A tyrosine in a surface loop marks this site on CutA, a divalent-cation tolerance protein from Pseudomonadota. Around it lie other aromatic side chains, accessible backbone groups and two helices.

Target sequence: MSGLVTLYVTCADHAEAESIARHLVAQHLAACANIWGGITSVYRWQGGIETGREVALLLKTRADLIDEASAAIRARHSYDVPCIVAWPIVGGDGDYCDWVAAETRKG

Starting minibinder, 81 residues: GNVSVSKNPRAKRLVVYVYFDEDDESIYVAVVQQKKGTYIVDIFIGDDGYKSETVKLPDDASAEEIAARGEELAREFLASR

Folding the sequences together gives this model.
């Protein structure tokens, strides 16, 4: 049990994903971010099923920062109800996990 | 500079992005509407320059006016470094 999570966020476009990632890393709310372009999203919206293009944003951070990081993401996200969810990191490379924990401590 | 606005139909908040180079620094600005007339401005300069501010703009400000304010704040931050 690493005490770490990946935050999975879907964004309107690359500019949104990048600006959110830059803010969270600058504030030590995440150690790093991965951005994947060109995802296809299928979802129910306004009484129908819609298909759209989005950008995936994956952030590595400490589990105890989920709420603070989510609030920062939401404040910068263009959607009314953005996808912001956490996946537990059950384990991983020790040096990598230590680095994530170290980079998400302020001060 | 380069200015862009999200075209995604799920985007309900106005977000304006500005990119430009000045004094050998790459500058990236995101201006995110919180409510009518109120915006968060995130400014990134080079590898490690960062500043965030909340600003007020007229209720009828255009995307171009919003971008210009973000750019102005970024130049002030650059000058203050």
């Amino acid at each position: 049990m690493s005490g770490l999570v990946t935050l999975y966020v879907t964004c309107a476009d690359h500019a949104e994903a990048e600006s959110i990632a830059r803010h969270l890393v600058a504030q030590h709310l995440a150690a790093c971010a991965n951005i994947w372009g060109g995802i296809t999203s299928v979802y129910r919206w306004q009484g129908g099923i819609e298909t759209g293009r989005e950008v995936a944003l994956l952030l590595k951070t400490r589990a105890d920062l989920i709420d603070e990081a989510s609030a920062a993401i939401r404040a910068r996200h263009s959607y009314d109800v953005p996808c912001i969810v956490a996946w537990p990191i059950v384990g991983g490379d020790g040096d990598y996990c230590d680095w994530v924990a170290a980079e998400t401590r302020k001060g | 500079g380069n200015v862009s606005v999200s075209k995604n139909p799920r985007a309900k908040r106005l977000v304006v992005y500005v990119y430009f180079d000045e004094d050998d620094e790459s500058i990236y600005v995101a201006v995110v509407q919180q409510k009518k007339g109120t915006y968060i401005v995130d400014i990134f300069i080079g590898d490690d320059g960062y500043k965030s501010e909340t600003v007020k703009l007229p209720d009828d400000a255009s995307a171009e006016e919003i971008a210009a304010r973000g750019e102005e704040l970024a130049r002030e931050f650059l000058a203050s470094r």

All structures and outcomes here came from a predictive model rather than measurement, and real binding may differ. Each round mutated the binder's parent sequence, the best design up to that point, and only a variant that ranked higher replaced it.

## Round 1: K7N

Binder K7 sat in a loop, without steady target contact. Its mutation to asparagine left the rank essentially unchanged. N7 made no steady contact either, and the loss of binder N8's hydrogen bond to the target's A12 backbone carried no evident cost.

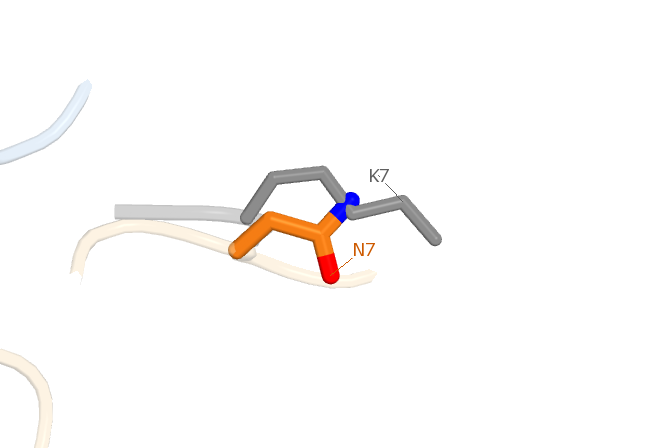
K7N, with no target residue near enough to draw; close-ups show old side chains in gray, new ones in orange and target residues in blue. Dashes in these pictures mark polar contacts in a single prediction; a bond that most other predictions lack is treated as absent in the text.

## Round 2: R10Y, K12E, Y28K, Q34R

In the binder's loop, R10 touched target Y43 and Y79 and formed a salt bridge with E54, while K12 met target S78 and D80. On its third strand, Y28 hydrogen-bonded to the target backbone at A15 and S19, and Q34 did so at A75. The variant ranked lower.

Y10 reached target Y43, W45 and E50 but lost the salt bridge, and K28 put a positive charge beside target R22. E12 kept its predecessor's contacts, whereas R34 merely touched target A75. Poorer charge pairing was a plausible cause, though no mutation was isolated.

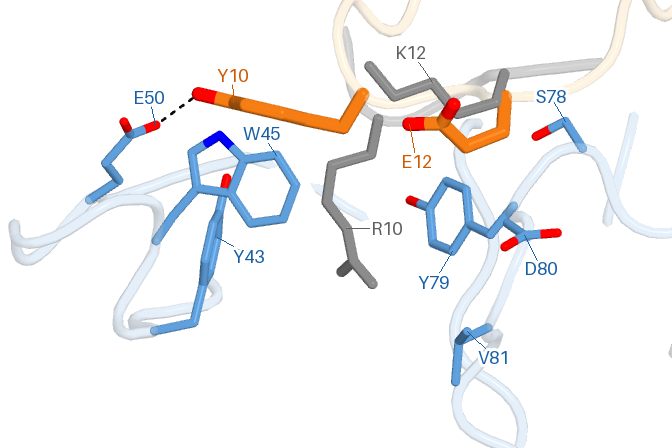
R10Y and K12E among target Y43, W45, E50, S78, Y79 and D80.

## Round 3: N8L

Leucine replaced the binder's loop residue N8, which rested against target A12 and hydrogen-bonded to its backbone. This design ranked below the parent sequence. L8 lay against target E54 and Y79 instead, where a hydrocarbon side chain may have been a poor neighbour for polar groups.

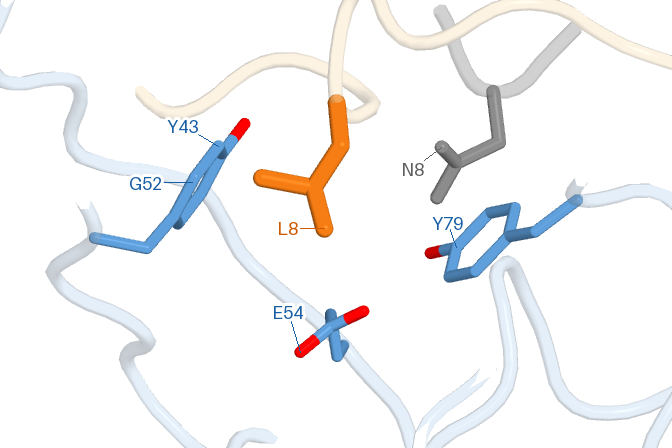
N8L near target Y43, E54 and Y79, with the old binder laid onto the new pose.

## Round 4: K12R

Binder K12 shared a backbone-to-backbone hydrogen bond with target S78 and touched D80. With arginine there, the rank held steady. Both contacts survived, as might be expected when the charge is conserved and the bond belongs to the main chain.

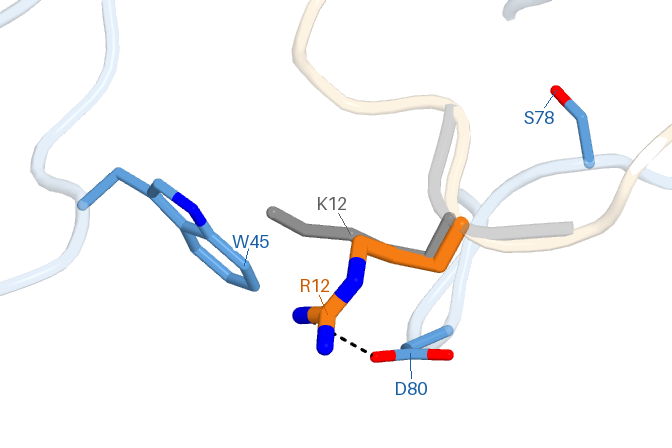
K12R beside target W45, S78 and D80.

## Round 5: Y50M

On the binder's fifth strand, Y50 hydrogen-bonded to target H23 and leaned on A26 and Q27. Methionine ranked about level with it. M50 covered the same residues without the bond, and binder S52 lost its bond to target R76, suggesting that surface coverage mattered more here.

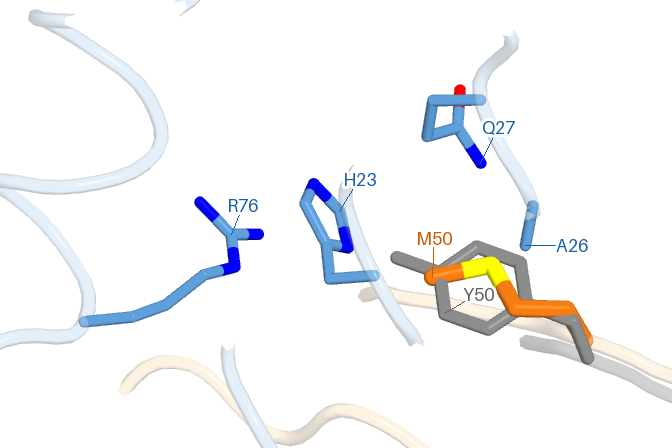
Y50M with target H23, A26, Q27 and R76.

## Round 6: V15T

V15, on the binder's second strand, lay against target S78. The threonine variant ranked higher and became the parent sequence. T15 touched the same serine, so the contacts did not explain the gain, although a hydroxyl on a similarly shaped side chain may have suited the polar surroundings.

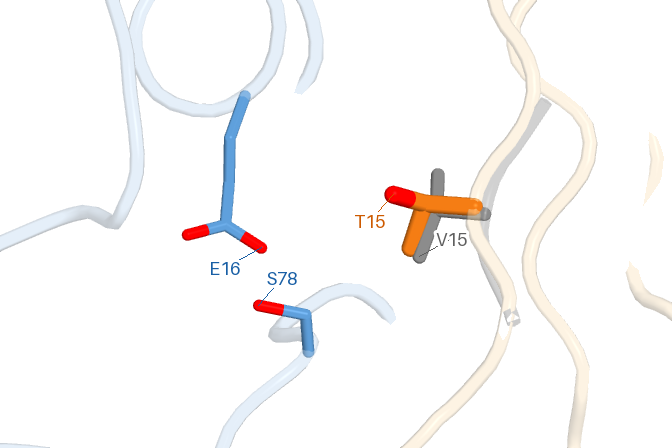
V15T near target E16 and S78.

## Round 7: Y28F

This mutation removed the hydroxyl of binder Y28, which in the current parent sequence bonded to the target's A15 backbone and touched S19 and R22. The design ranked higher, and F28 was carried forward.

Its ring settled against A15, E18 and S19 of the target helix. Binder Y19 gained a hydrogen bond to target E18, and binder N8 exchanged its bonds to the target backbone for one to Y79. Without a hydroxyl to satisfy, the ring may have let the interface seat better.

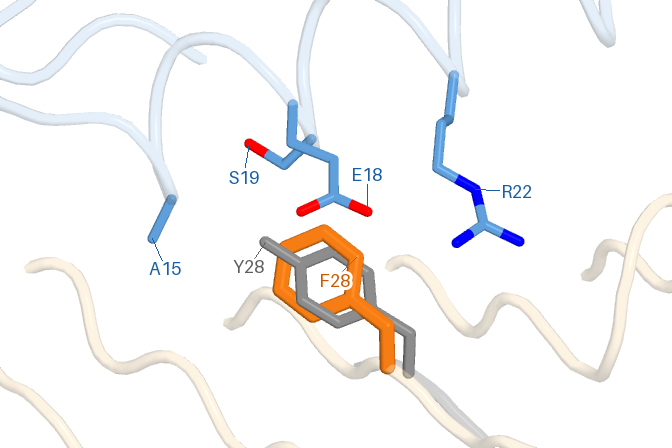
Y28F against target A15, E18, S19 and R22.

## Round 8: S6P

The binder's loop residue S6 only grazed target A12 and D13. Proline made no appreciable difference to the rank. P6 rested on target D13, and the loop apparently tolerated its stiffer backbone.

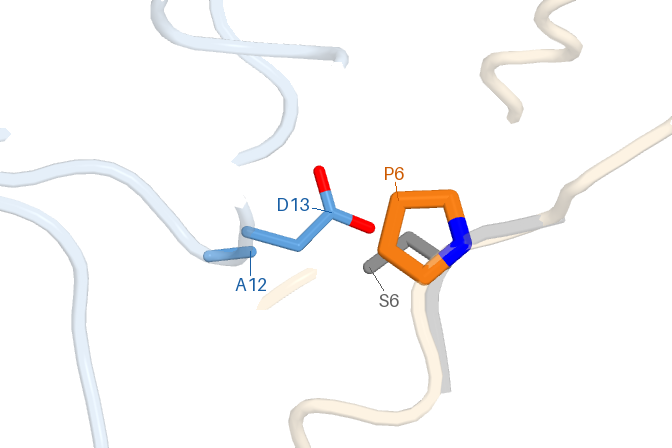
S6P beside target A12 and D13.

## Round 9: N2S, N8S, Q34T, D59E

Binder N8 touched target A12 and bonded to Y79, and binder Q34 bonded to the target's A75 backbone; positions 2 and 59 had no lasting contacts. The combination ranked alongside the parent sequence. S8 retained only the contact with target A12, and the other new residues made none. Neither lost hydrogen bond seemed essential in this setting.

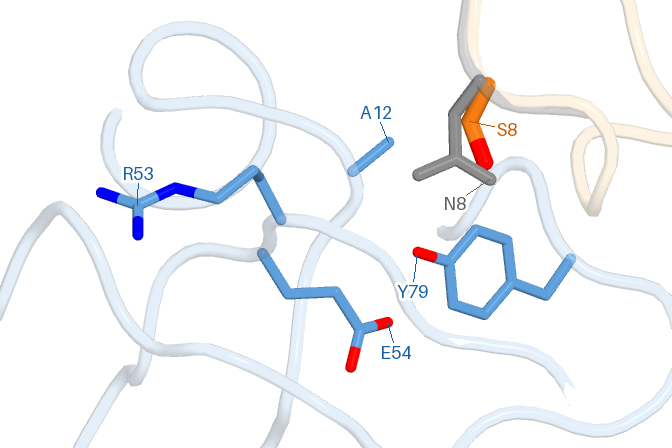
N8S with target A12, R53, E54 and Y79.

## Round 10: N8F, R10L, I40Q, F44A

Binder N8 and R10 supplied polar links to target Y79, E54 and the V81 backbone. On the binder's fourth strand, I40 touched target R76, and F44 covered target S19, R22 and H23. Together these mutations ranked far lower.

F8 and L10 lay against the target's aromatic residues, but the polar links were gone. Q40 still met target R76, while A44 reached only R22. Lost bonds and thinner helix coverage could both have contributed.

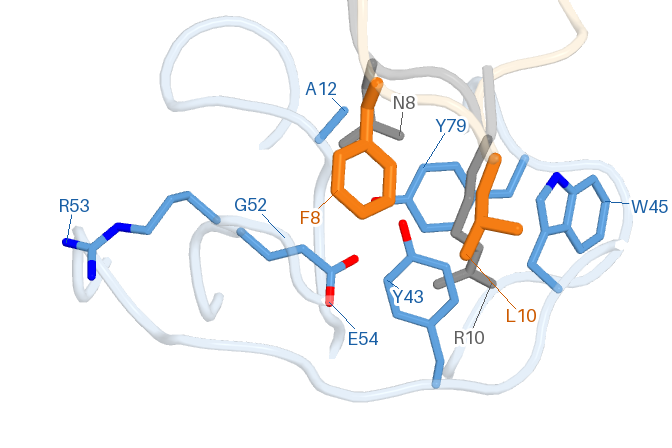
R10L and N8F among target A12, Y43, W45, E54 and Y79.

## Round 11: D59E

D59, in a binder loop with no steady target contact, was now mutated alone. The rank stayed about where it was. E59 kept the charge and likewise found no partner on the target.

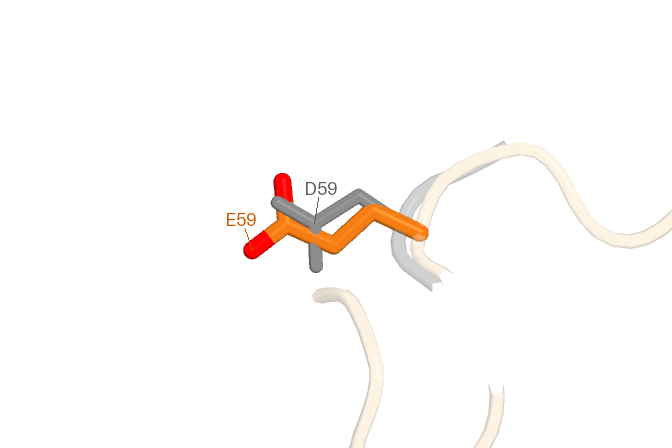
D59E, with no target residue close enough to show.

## Round 12: S6P, L14P, Y17H, I40L

Among these binder residues, S6 skimmed target A12 and D13, L14 had no steady contact, Y17 lay on target A15 and E16, and I40 met target R76. The variant ranked higher, and all four mutations entered the parent sequence.

H17 preserved the tyrosine's contacts and added a hydrogen bond to target S19. P6 touched target S78, L40 stayed on R76, and P14 remained out of contact; binder A11 also reached target Y79. The histidine bond offered a plausible explanation, since S6P alone had been neutral, but the prolines may also have reshaped the loop together.

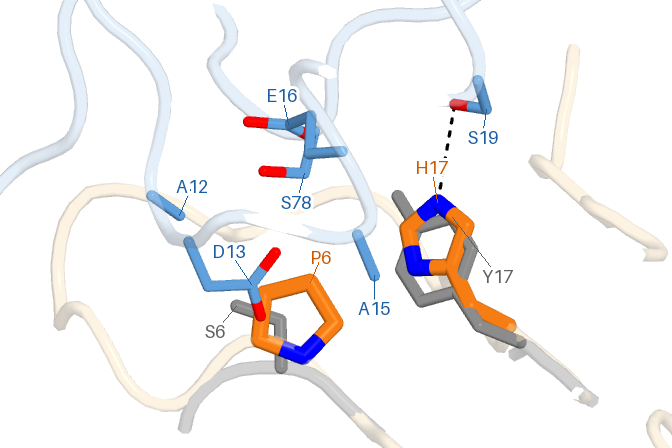
Y17H and S6P with target A12, D13, A15, E16, S19 and S78.

## Round 13: N8Q, T15I, Y50R, S52K

In the parent sequence, N8 bonded to target Y79, T15 touched target S78, Y50 bonded to target H23, and S52 brushed target R76. A far lower rank followed the mutations. The binder could not be placed reliably, so its new contacts were unknown. Added positive charge near target R22 and R76 was one possible cause, as was extra bulk at binder positions 8 and 15.

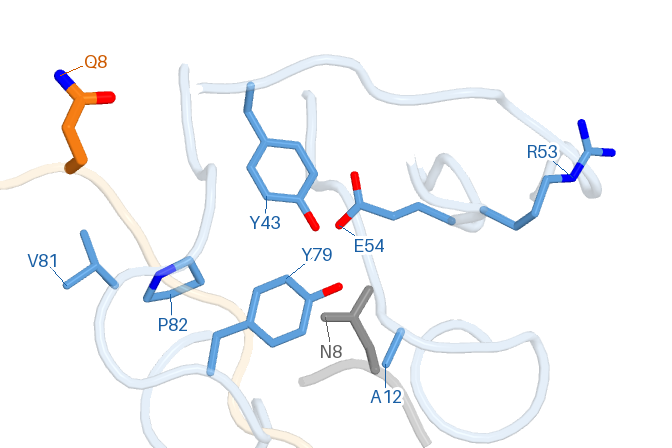
N8Q near target A12, Y43, E54 and Y79, with the variant laid onto the earlier design's pose.

## Round 14: K7N, D21E, V31L, L78K

None of these binder residues steadily touched the target: K7 lay in a loop, D21 and V31 in strands, and L78 in the helix. The set ranked higher and was kept.

The replacements made no steady contact either. Elsewhere, binder L40 reached target A75, while binder Y19 and G46 lost their links to target A15, E18 and R22. These shifts did not explain the gain, which may have arisen within the binder's own fold.

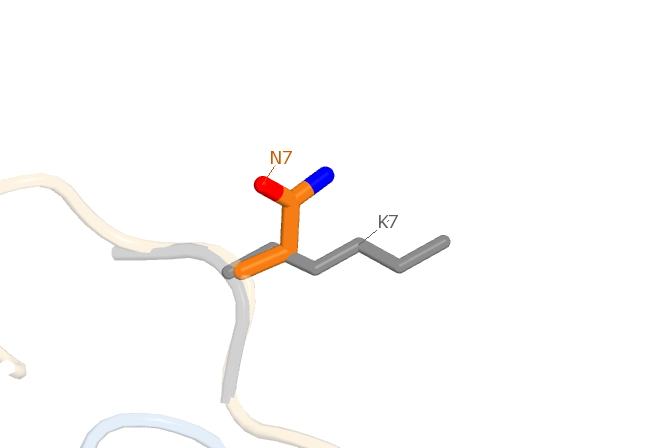
K7N, with no target residue within drawing distance.

## Round 15: V32Q

V32, on the binder's third strand, rested against target R76. Glutamine ranked lower. Q32 formed hydrogen bonds to the target backbone at R76 and H77, but binder T15, L40 and D42 lost close contact with target S78, A75 and R76, respectively. The longer side chain probably won its bonds at its neighbours' expense.

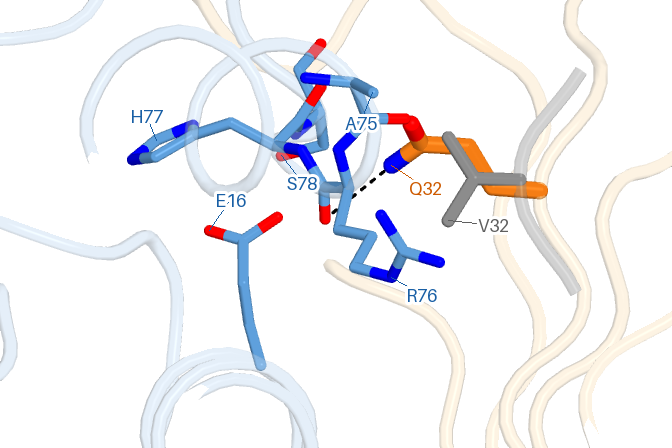
V32Q beside target A75, R76, H77 and S78.

## Round 16: N8G

Glycine removed the side chain of binder N8, which touched target A12 and bonded to Y79. The result was a lower rank. G8 held no steady contact, and binder T15 slipped away from target S78. Since serine had been tolerated and leucine had not, the position appeared to prefer a compact polar side chain.

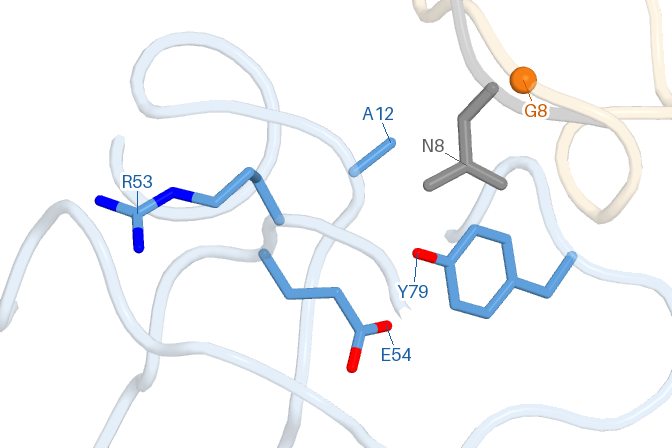
N8G with target A12, R53, E54 and Y79.

## What the predictions favored

The best design came from round 14 and ranked far higher than the start, with a confidently predicted interface. It carried S6P, K7N, L14P, V15T, Y17H, D21E, Y28F, V31L, I40L and L78K.

Final sequence: GNVSVPNNPRAKRPTVHVYFEEDDESIFVALVQQKKGTYLVDIFIGDDGYKSETVKLPDDASAEEIAARGEELAREFKASR

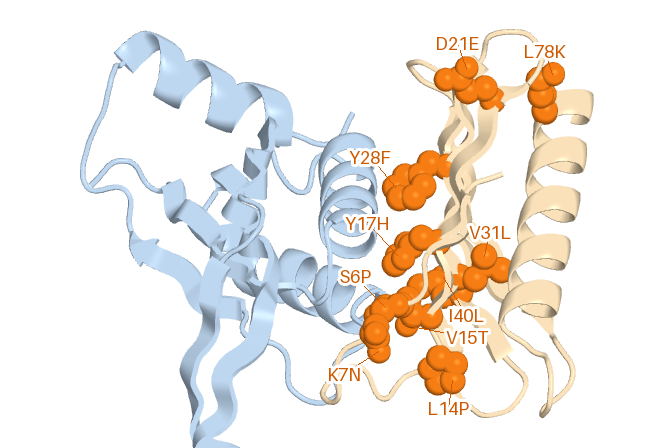
The final complex, with the target in pale blue, the binder in pale orange and side chains that differ from the start as orange spheres.

Around target Y79, the predictions favored a binder loop with a compact polar residue at position 8 and an arginine at 10 that lay among the aromatic rings and paired with target E54. Binder K12 and R13 held target S78 through the backbone, with threonine preferred to valine at 15.

Along the target helix from A15 to Q27, the favored binder presented rings: H17, F28, F44 and Y50. Of these, only F28 was shown to help on its own, and methionine served equally at 50. Target R76 was met by the binder's aliphatic V32 and L40 and by a salt bridge from D42.

The predictions disfavored leucine or glycine at binder position 8 and glutamine at 32. Less certainly, because the evidence came from combined mutations, they argued against removing binder R10, shrinking F44, or placing positive charge near target R22 and R76.